Scientist: The target is bacterial serine acetyltransferase: MVESITKPIVSATEADWSREKPSNWWEPSRQLLKSIRNYQKWQQQGGIFGYFLCRWNIIQYRFWSVVTATDIPLNCQIQGGLVLPHPNGIVIHPSASIGPNCMIFQQVTIVADVKIGGHVDIGAGAKIIRSVTIGDHALIGANAVVICDVPPGATAVGIPAKIIEKKTPKV

The starting nanobody, numbered sequentially like the target, is: DVQLQESGGGLVQAGGSLRLSCAASGSILSFFGVGWWRQAPGKEREFVARINIEGDIALADSVKGRFTISIDSAENTLALQMNRLKPEDTAVYYCFAVNSDGYWGQGTQVTVSS

Co-folded model of the target and the binder:
């Protein structure tokens, strides 16, 4: 039996905000992201309502950060459509920039001044531990230790991570 | 060690269709990501399509609307349905799969005649 599922194509340039929308209350990763997005929205708004709504979202953020065991700062530079299938142990420095529609698995570390494009999939346990650029549509393998730039569409794997671009077996 | 084997390549007239398949020695659903790249003569290797473990699909702009990527879990294969083929789609098509390591197939030739 063939079980094909038609899935939407993921853009590297246009955020799909529905990827972050919780369908029920107990979706901890989406609730965490919602609190961050609302905090940033109301901080920009200002005024007395902006002040109280920011404080409400800080409370929500702290709760969901504990539940998810995640360290994504309120002042992060992450474009929309982020998916965290298993958020635990993710640490993202506030100076890192992340493009739209990325997917980040558990135990991923992203240090200062990392620049990540759109639709980048980052496998569980990956460490992006130098100020590098990761291009659109890149794929970072599980437990990869990324210390060099990753071109658009490229796949990086290993410790230290290397670009897998050829058919030939590795030495 | 994971082995990937492509099939379904060949010669086709412009406007025609081909379906490429990629068989993996292990479960295709166990990979973080799987997909297709291609390399035309004298050109750099070009991303074509991928699907990740969560089902998210990316297609290159040049094939959007013409190519469809899917996984057949019953047959444990990755498929690329290529419709309305053009001469510029002529290339060697490579299956790839990723976990903690990356794996590539040997490639299958697709030739589109005008």
């Amino acid at each position: 039996m063939v079980e094909s599922i038609t899935k939407p194509i993921v853009s590297a340039t246009e955020a799909d905000w529905s990827r972050e929308k919780p369908s029920n209350w107990w979706e901890p990763s989406r609730q965490l992201l919602k609190s961050i997005r609302n905090y940033q929205k109301w901080q920009q708004q200002g005024g007395i309502f902006g002040y109280f709504l920011c404080r409400w979202n800080i409370i929500q953020y702290r709760f969901w950060s504990v539940v998810t065991a995640t360290d994504i700062p309120l002042n992060c530079q992450i474009q929309g459509g982020l998916v965290l299938p298993h958020p635990n142990g993710i640490v993202i420095h506030p100076s890192a920039s992340i493009g739209p529609n990325c997917m980040i698995f558990q135990q991923v570390t992203i240090v200062a001044d990392v620049k990540i494009g759109g639709h980048v999939d980052i496998g569980a346990g990956a460490k992006i531990i130098r100020s590098v650029t990761i291009g659109d549509h890149a794929l970072i393998g599980a437990n990869a230790v990324v210390i060099c730039d990753v071109p658009p569409g490229a796949t990086a794997v290993g410790i230290p991570a290397k670009i897998i671009e050829k058919k030939t077996p590795k030495v | 060690d994971v082995q990937l084997q492509e099939s379904g390549g060949g010669l086709v007239q412009a406007g025609g269709s081909l379906r490429l398949s990629c068989a993996a020695s292990g479960s295709i659903l166990s990979f973080f990501g799987v997909g297709w790249w291609r390399q035309a003569p004298g050109k750099e290797r070009e991303f074509v399509a991928r699907i990740n473990i969560e089902g998210d699909i990316a297609l290159a702009d040049s094939v959007k609307g013409r190519f469809t990527i899917s996984i057949d879990s019953a047959e444990n294969t990755l498929a690329l349905q290529m419709n309305r083929l053009k001469p510029e789609d002529t290339a060697v098509y490579y299956c790839f799969a990723v976990n903690s390591d990356g794996y590539w197939g040997q490639g299958t030739q697709v030739t589109v005649s005008s």

Colleague: All structures and binding effects here are model predictions, so experiments might show something different.

Scientist: What does Gly102Phe do in the binder's CDR3?

Colleague: Computed binding goes up, and this becomes the template, the best design so far. Glycine only grazes target Val157 and Ile164, whereas phenylalanine rests against both and reaches Thr155. The ring probably helps by covering a largely nonpolar patch that glycine leaves open.

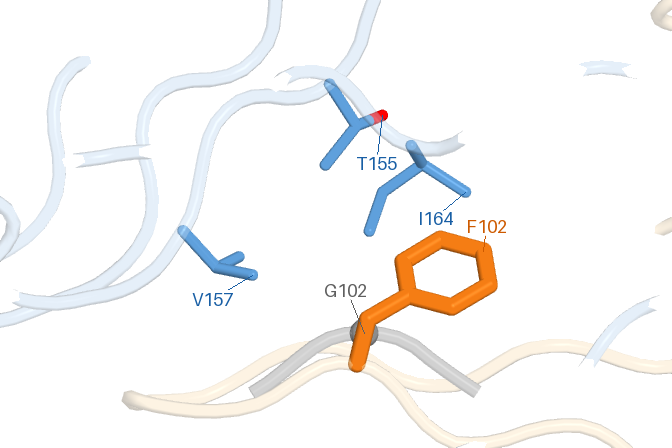
Gly102Phe beside target Thr155, Val157 and Ile164, with the old residue gray, the new one orange and the target's residues blue. The close-ups each come from a single predicted structure, whose polar contacts are dashed; only those that persist from model to model count as bonds in the text.

Scientist: How does Glu54Lys + Gly55Asn + Val98Ala compare with that template?

Colleague: It ranks far lower and is dropped. In CDR2, Lys54 keeps glutamate's contacts with target Pro85 and Met103 and adds Phe105, while Asn55 moves closer to target Lys7 than glycine does. In CDR3, alanine loosens valine's hold on target Leu139 and Thr155. These contacts don't explain so large a fall, and no single swap can be blamed.

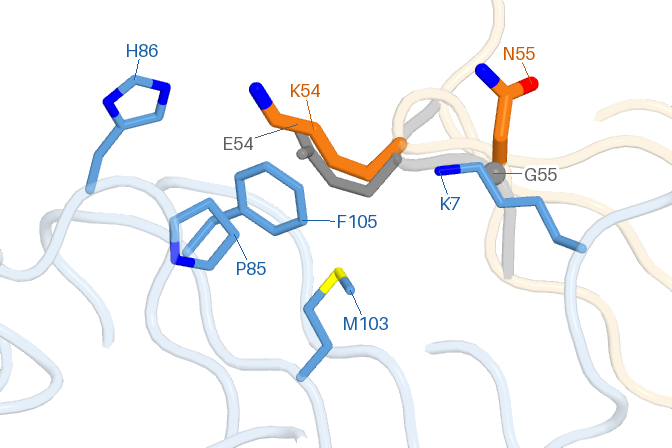
Glu54Lys and Gly55Asn with target Lys7, Pro85, Met103 and Phe105.

Scientist: What about Asn52Leu + Ser100Arg + Tyr103Val?

Colleague: The calculation strongly disfavors it. Asn52 in CDR2 hydrogen-bonds to target Asp121, but leucine can only lean against it, and binder residues 53 and 54 lose contacts. Arg100 stays against target Ala142 and gains a backbone hydrogen bond to Gly158; binder position 103 makes no lasting contact either way. Putting a greasy side chain beside a carboxylate is a plausible cost, though it isn't isolated.

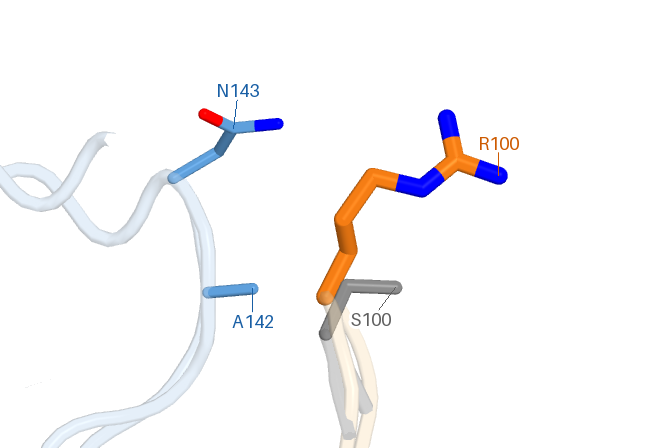
Ser100Arg with target Ala142 and Asn143.

Scientist: And Phe32Asp + Asp101Pro?

Colleague: Computed binding drops sharply, with no reliable placement of the binder. In the template, CDR1's Phe32 nestles among target Phe105, Asp121, Ile122, Gly123 and Leu139. Aspartate would remove that nonpolar cover and bring a negative charge near Asp121. Binder Asp101 only brushes target Val157, but proline could also distort CDR3.

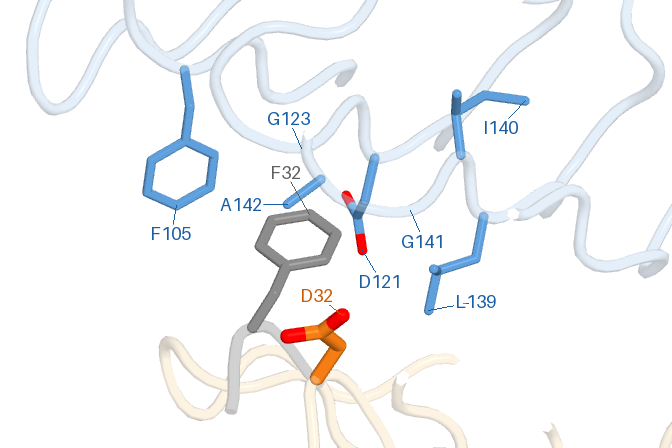
Phe32Asp with target Phe105, Asp121, Gly123 and Leu139.

Scientist: What happens with Arg50Gly + Leu59Asn?

Colleague: It is far inferior by the score, and its binding position is uncertain. Both swaps are in CDR2. The template's Arg50 forms a salt bridge with target Asp121, hydrogen-bonds to the His137 backbone and lies against Leu139, none of which glycine has a side chain to do. Asn59 also replaces the leucine touching target Ile9 with a polar group. Either loss could matter.

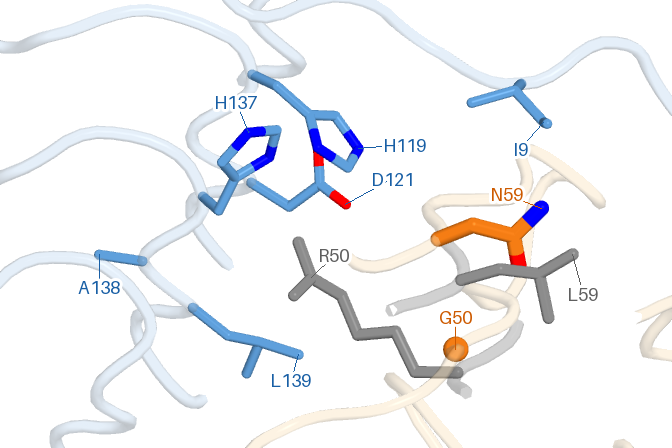
Arg50Gly and Leu59Asn with target Ile9, Asp121, His137 and Leu139.

Scientist: How do the aromatic swaps Asn52Phe + Leu59Tyr fare?

Colleague: They rank much lower, and the model can't settle on a bound arrangement. Phenylalanine cannot supply Asn52's hydrogen bond to target Asp121, and tyrosine may be too bulky where Leu59 meets target Ile9. Their effects can't be separated.

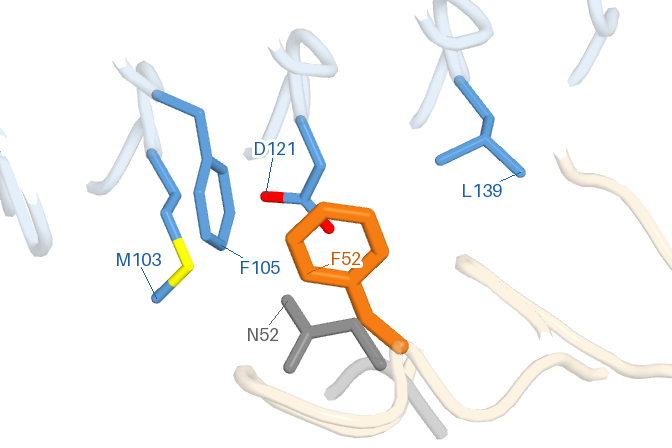
Asn52Phe with target Met103, Phe105, Asp121 and Leu139.

Scientist: What is the result of Leu29Ser + Gly33Ala + Glu54Lys?

Colleague: The combination is predicted to stabilize the complex, and it becomes the template. In CDR1, position 29 has no persistent target contact before or after, while Ala33 adds a methyl group against target Leu139 and neighboring Phe32 picks up target Met103. Lys54 touches target Pro85 and Met103 just as glutamate does. Binder Arg45 loses a hydrogen bond to the target's Glu165 backbone. Filling space beside Leu139 may help, but the credit belongs to the set.

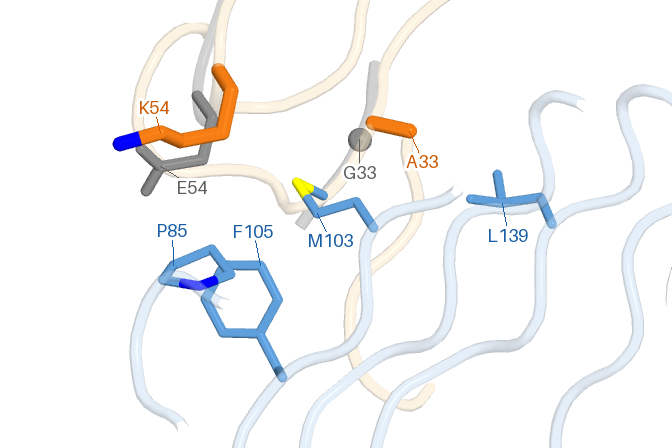
Glu54Lys and Gly33Ala with target Pro85, Met103, Phe105 and Leu139.

Scientist: From there, what does Phe32Trp + Asp56Glu give?

Colleague: Computed binding goes down a long way. The larger Trp32 reaches target Ile140 and Gly141 but leaves Met103 and Phe105, and binder Asn52 and Ile53 lose contacts with Asp121 and Phe105, respectively. In CDR2, Glu56 keeps aspartate's contact with target Val10 and its salt bridge to Arg19. That makes the bulkier ring the likelier culprit, without proving it.

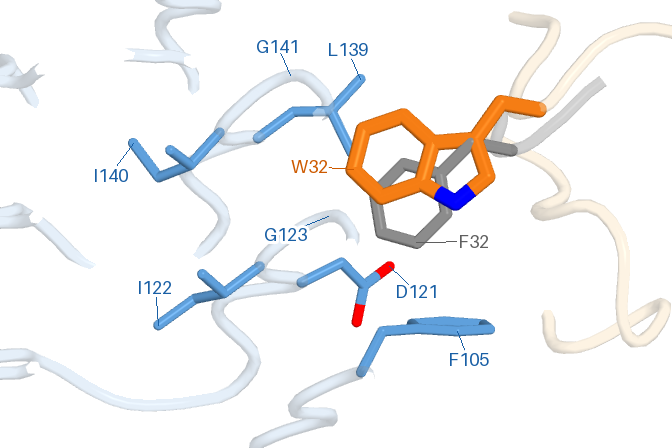
Phe32Trp with target Phe105, Asp121, Leu139, Ile140 and Gly141.

Scientist: And Val98Ala by itself?

Colleague: It is superior by the score and is carried forward. Alanine gives up target Thr155 and only skims Leu139. Elsewhere, binder Phe47 gains target His137, Lys54 gains Phe105 and Ile57 gains Ile9, although some other contacts fade. A smaller side chain may let the binder settle differently. Both this swap and Glu54Lys were in the earlier design with Gly55Asn, so suspicion there shifts to Asn55 or to that particular combination.

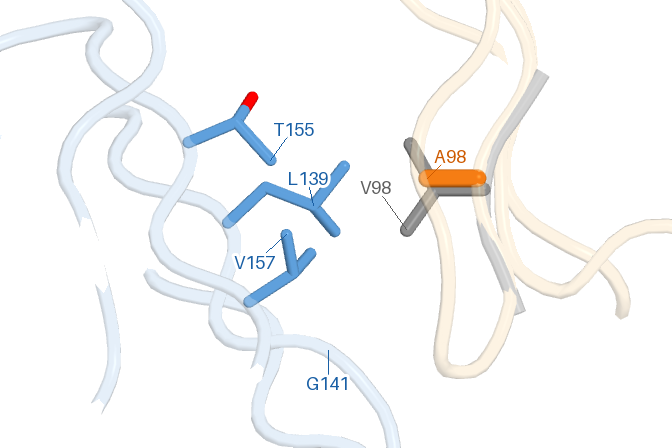
Val98Ala with target Leu139, Gly141, Thr155 and Val157.

Scientist: What about Gly55Asp + Asn99Asp?

Colleague: The calculation favors the pair, giving a new template. Asp55, like glycine, is only just in touch with target Lys7, and Asp99 in CDR3 preserves the backbone hydrogen bond to target Ala142. The contacts don't account for the gain. They do show that binder position 55 need not be glycine.

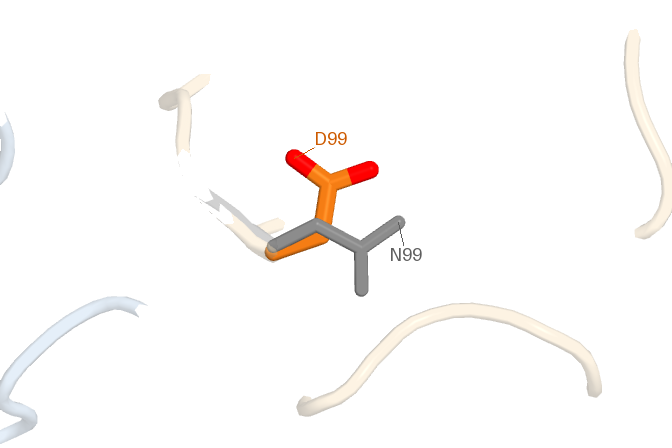
Asn99Asp, with no target residue near enough to be drawn.

Scientist: How does Asp56Asn + Leu59Tyr + Asp101Arg compare?

Colleague: It is predicted to destabilize the complex severely, leaving no trustworthy bound structure. Neutral Asn56 cannot keep the salt bridge to target Arg19, Tyr59 replaces the leucine against target Ile9, and Arg101 reverses a charge at the edge of the interface near target Val157. Any of these could contribute.

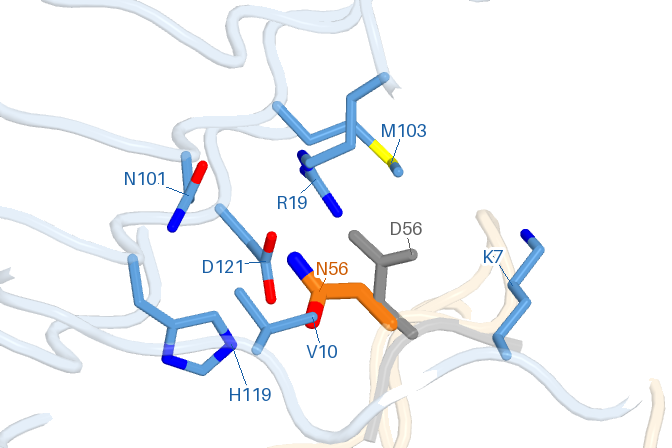
Asp56Asn, laid onto the earlier design's pose, with target Val10, Arg19, His119 and Asp121.

Scientist: What comes of Arg50Tyr + Asn52Ile?

Colleague: That design ranks far lower, with no dependable docking. In this template, Arg50 hydrogen-bonds to the backbones of target His119, His137 and Ala138 and to the His119 side chain, besides pairing with Asp121. Asn52 touches target Met103 and also hydrogen-bonds to Asp121. Tyrosine lacks the charge and isoleucine the polar group, so the pair probably leaves that carboxylate poorly satisfied.

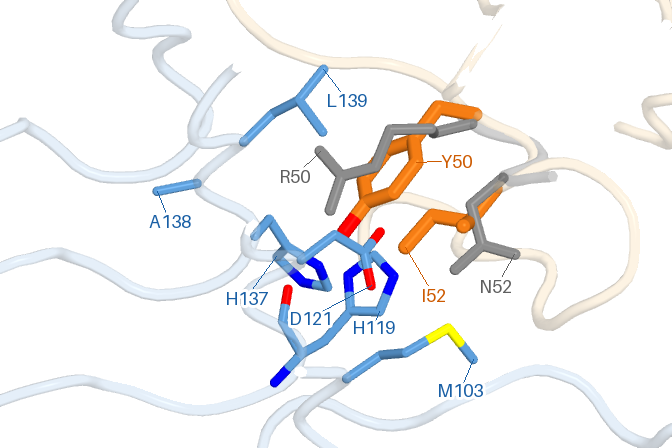
Arg50Tyr and Asn52Ile, laid onto the earlier design's pose, with target His119, Asp121, His137 and Ala138.

Scientist: What does Asp56Asn do alone?

Colleague: Computed binding goes down, so Asp56 stays. Asparagine retains target Val10, adds Pro8 and hydrogen-bonds to His119, but the Arg19 salt bridge disappears. The binder shifts, and its Phe32 comes away from target Phe105, Asp121 and Ile122. Although Asp56 sits near the like-charged Asp121, its pairing with Arg19 seems to be worth more, perhaps by holding the binder in register.

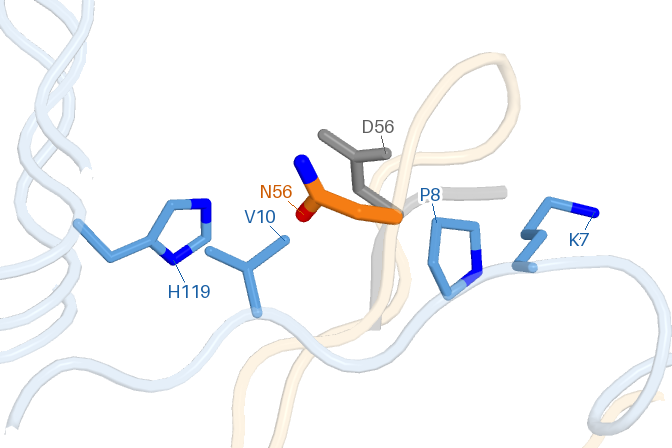
Asp56Asn with target Lys7, Pro8, Val10 and His119, the old binder laid onto the new pose.

Scientist: And Asn52Pro?

Colleague: It is heavily disfavored by the calculation, and the binder finds no convincing position. Proline cannot donate Asn52's hydrogen bond to target Asp121, and it may bend CDR2 where it meets target Met103. This single swap shows that the position matters in the predictions, though lost bonding and backbone strain can't be told apart.

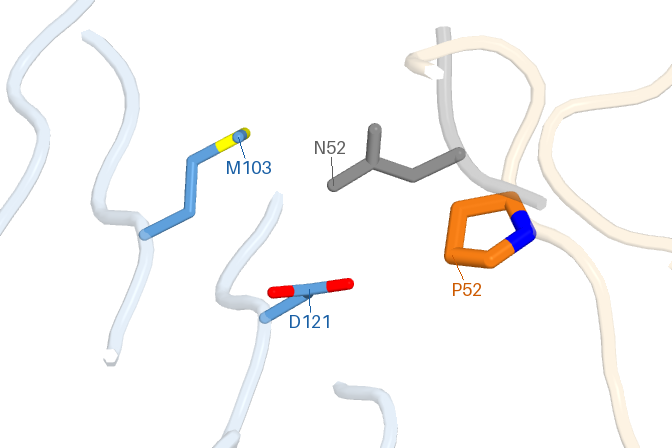
Asn52Pro with target Met103 and Asp121.

Scientist: How does Asp56Asn + Phe96Pro fare?

Colleague: By the score, it is far inferior to the template. Asn56 again trades target Arg19 for Pro8 and His119, and the binder shifts with the same losses at its Phe32. Phe96, at the base of CDR3, only grazes target Leu139, and proline loses even that. The fall is greater than with Asp56Asn alone, so proline appears to add a cost, possibly by disturbing the strand that supports the loop.

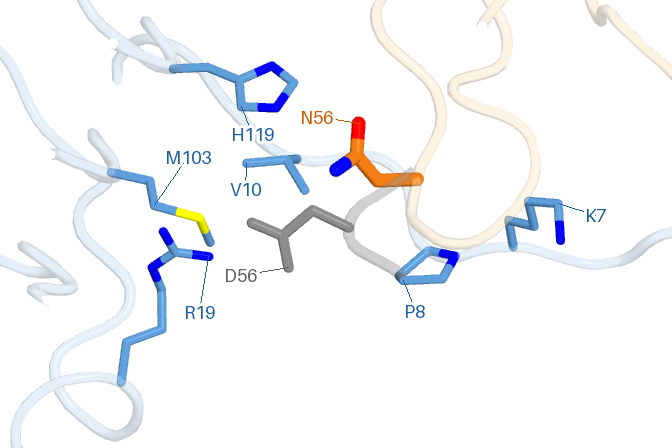
Asp56Asn with target Pro8, Val10, Arg19 and His119.

Scientist: What about Leu59Gln + Asp101Pro + Phe102Asp?

Colleague: Computed binding falls steeply, and the bound arrangement is unresolved. Asp102 would put a charge where the ring covers target Thr155, Val157 and Ile164. Gln59 offers a polar group to target Ile9, and Pro101 restricts CDR3 near Val157. Losing nonpolar contacts in separate places is a reasonable explanation, but the blame is shared.

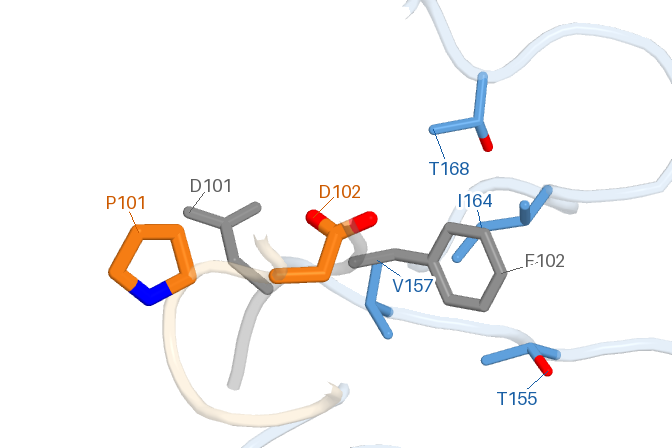
Phe102Asp and Asp101Pro with target Thr155, Val157 and Ile164.

Scientist: What happens with Arg50Lys + Ser100Ala + Phe102Tyr?

Colleague: The model predicts a much less stable complex. Ala100 still touches target Ala142, and Tyr102 covers the same target residues as phenylalanine. Lys50 keeps the salt bridge to target Asp121, but loses the hydrogen bonds to His119, His137 and Ala138 and the contact with Leu139. This suggests that charge alone can't replace arginine's broad hydrogen-bonding group, though the other swaps may contribute.

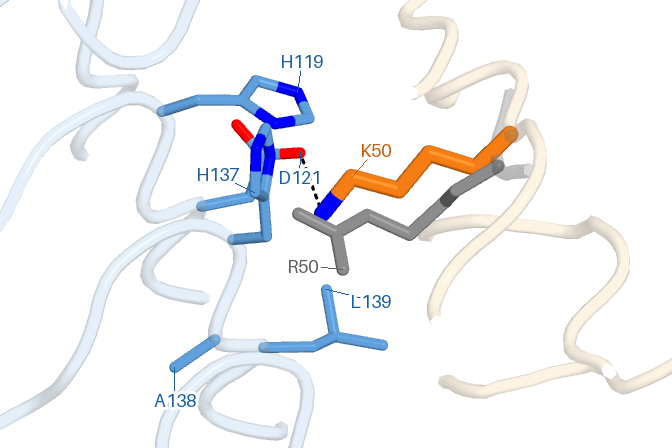
Arg50Lys with target His119, Asp121, His137, Ala138 and Leu139.

Scientist: And Ile57Phe?

Colleague: It ranks far lower, with no credible placement on the target. Ile57 in CDR2 lies against target Ile9 and forms a backbone hydrogen bond with Val10. Phenylalanine has the same backbone groups, so its ring probably fits badly and upsets that pairing.

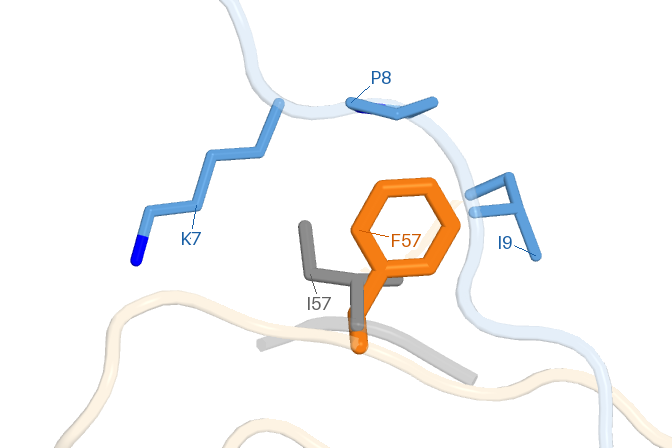
Ile57Phe, laid onto the earlier design's pose, with target Lys7, Pro8 and Ile9.

Scientist: Which design is best overall?

Colleague: The one carrying Leu29Ser + Gly33Ala + Glu54Lys + Gly55Asp + Val98Ala + Asn99Asp + Gly102Phe. It ranks far higher than the start, and its interface is predicted with confidence.

Its sequence is: DVQLQESGGGLVQAGGSLRLSCAASGSISSFFAVGWWRQAPGKEREFVARINIKDDIALADSVKGRFTISIDSAENTLALQMNRLKPEDTAVYYCFAADSDFYWGQGTQVTVSS

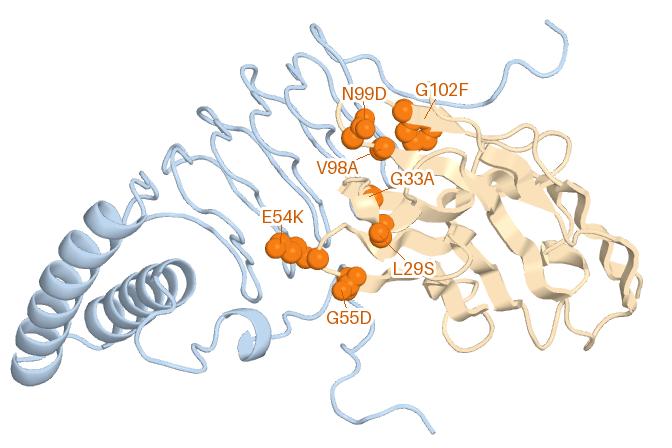
The whole final complex, with the target pale blue, the binder pale orange and side chains that differ from the start as orange spheres.

Scientist: So what does this target want from a binder?

Colleague: The predictions favor polar partners around target Asp121: binder Arg50, which also bonds to the nearby target backbone, and Asn52. They favor a negative charge at binder position 56, facing target Arg19. Nonpolar contacts surround these, with Phe32 between target Phe105 and Leu139, Phe102 over Thr155, Val157 and Ile164, and the aliphatic Ile57 and Leu59 against Ile9. Near target Leu139, alanine is preferred to valine at binder position 98. Ala33, Lys54, Asp55 and Asp99 have support only in combination.

The calculations argue against neutralizing binder Asp56, putting a ring at 57, or placing proline at 52 or 96. Designs that replace Arg50, Phe32 or Leu59, or make 52 hydrophobic or 102 charged, also rank much lower, though always with other swaps present.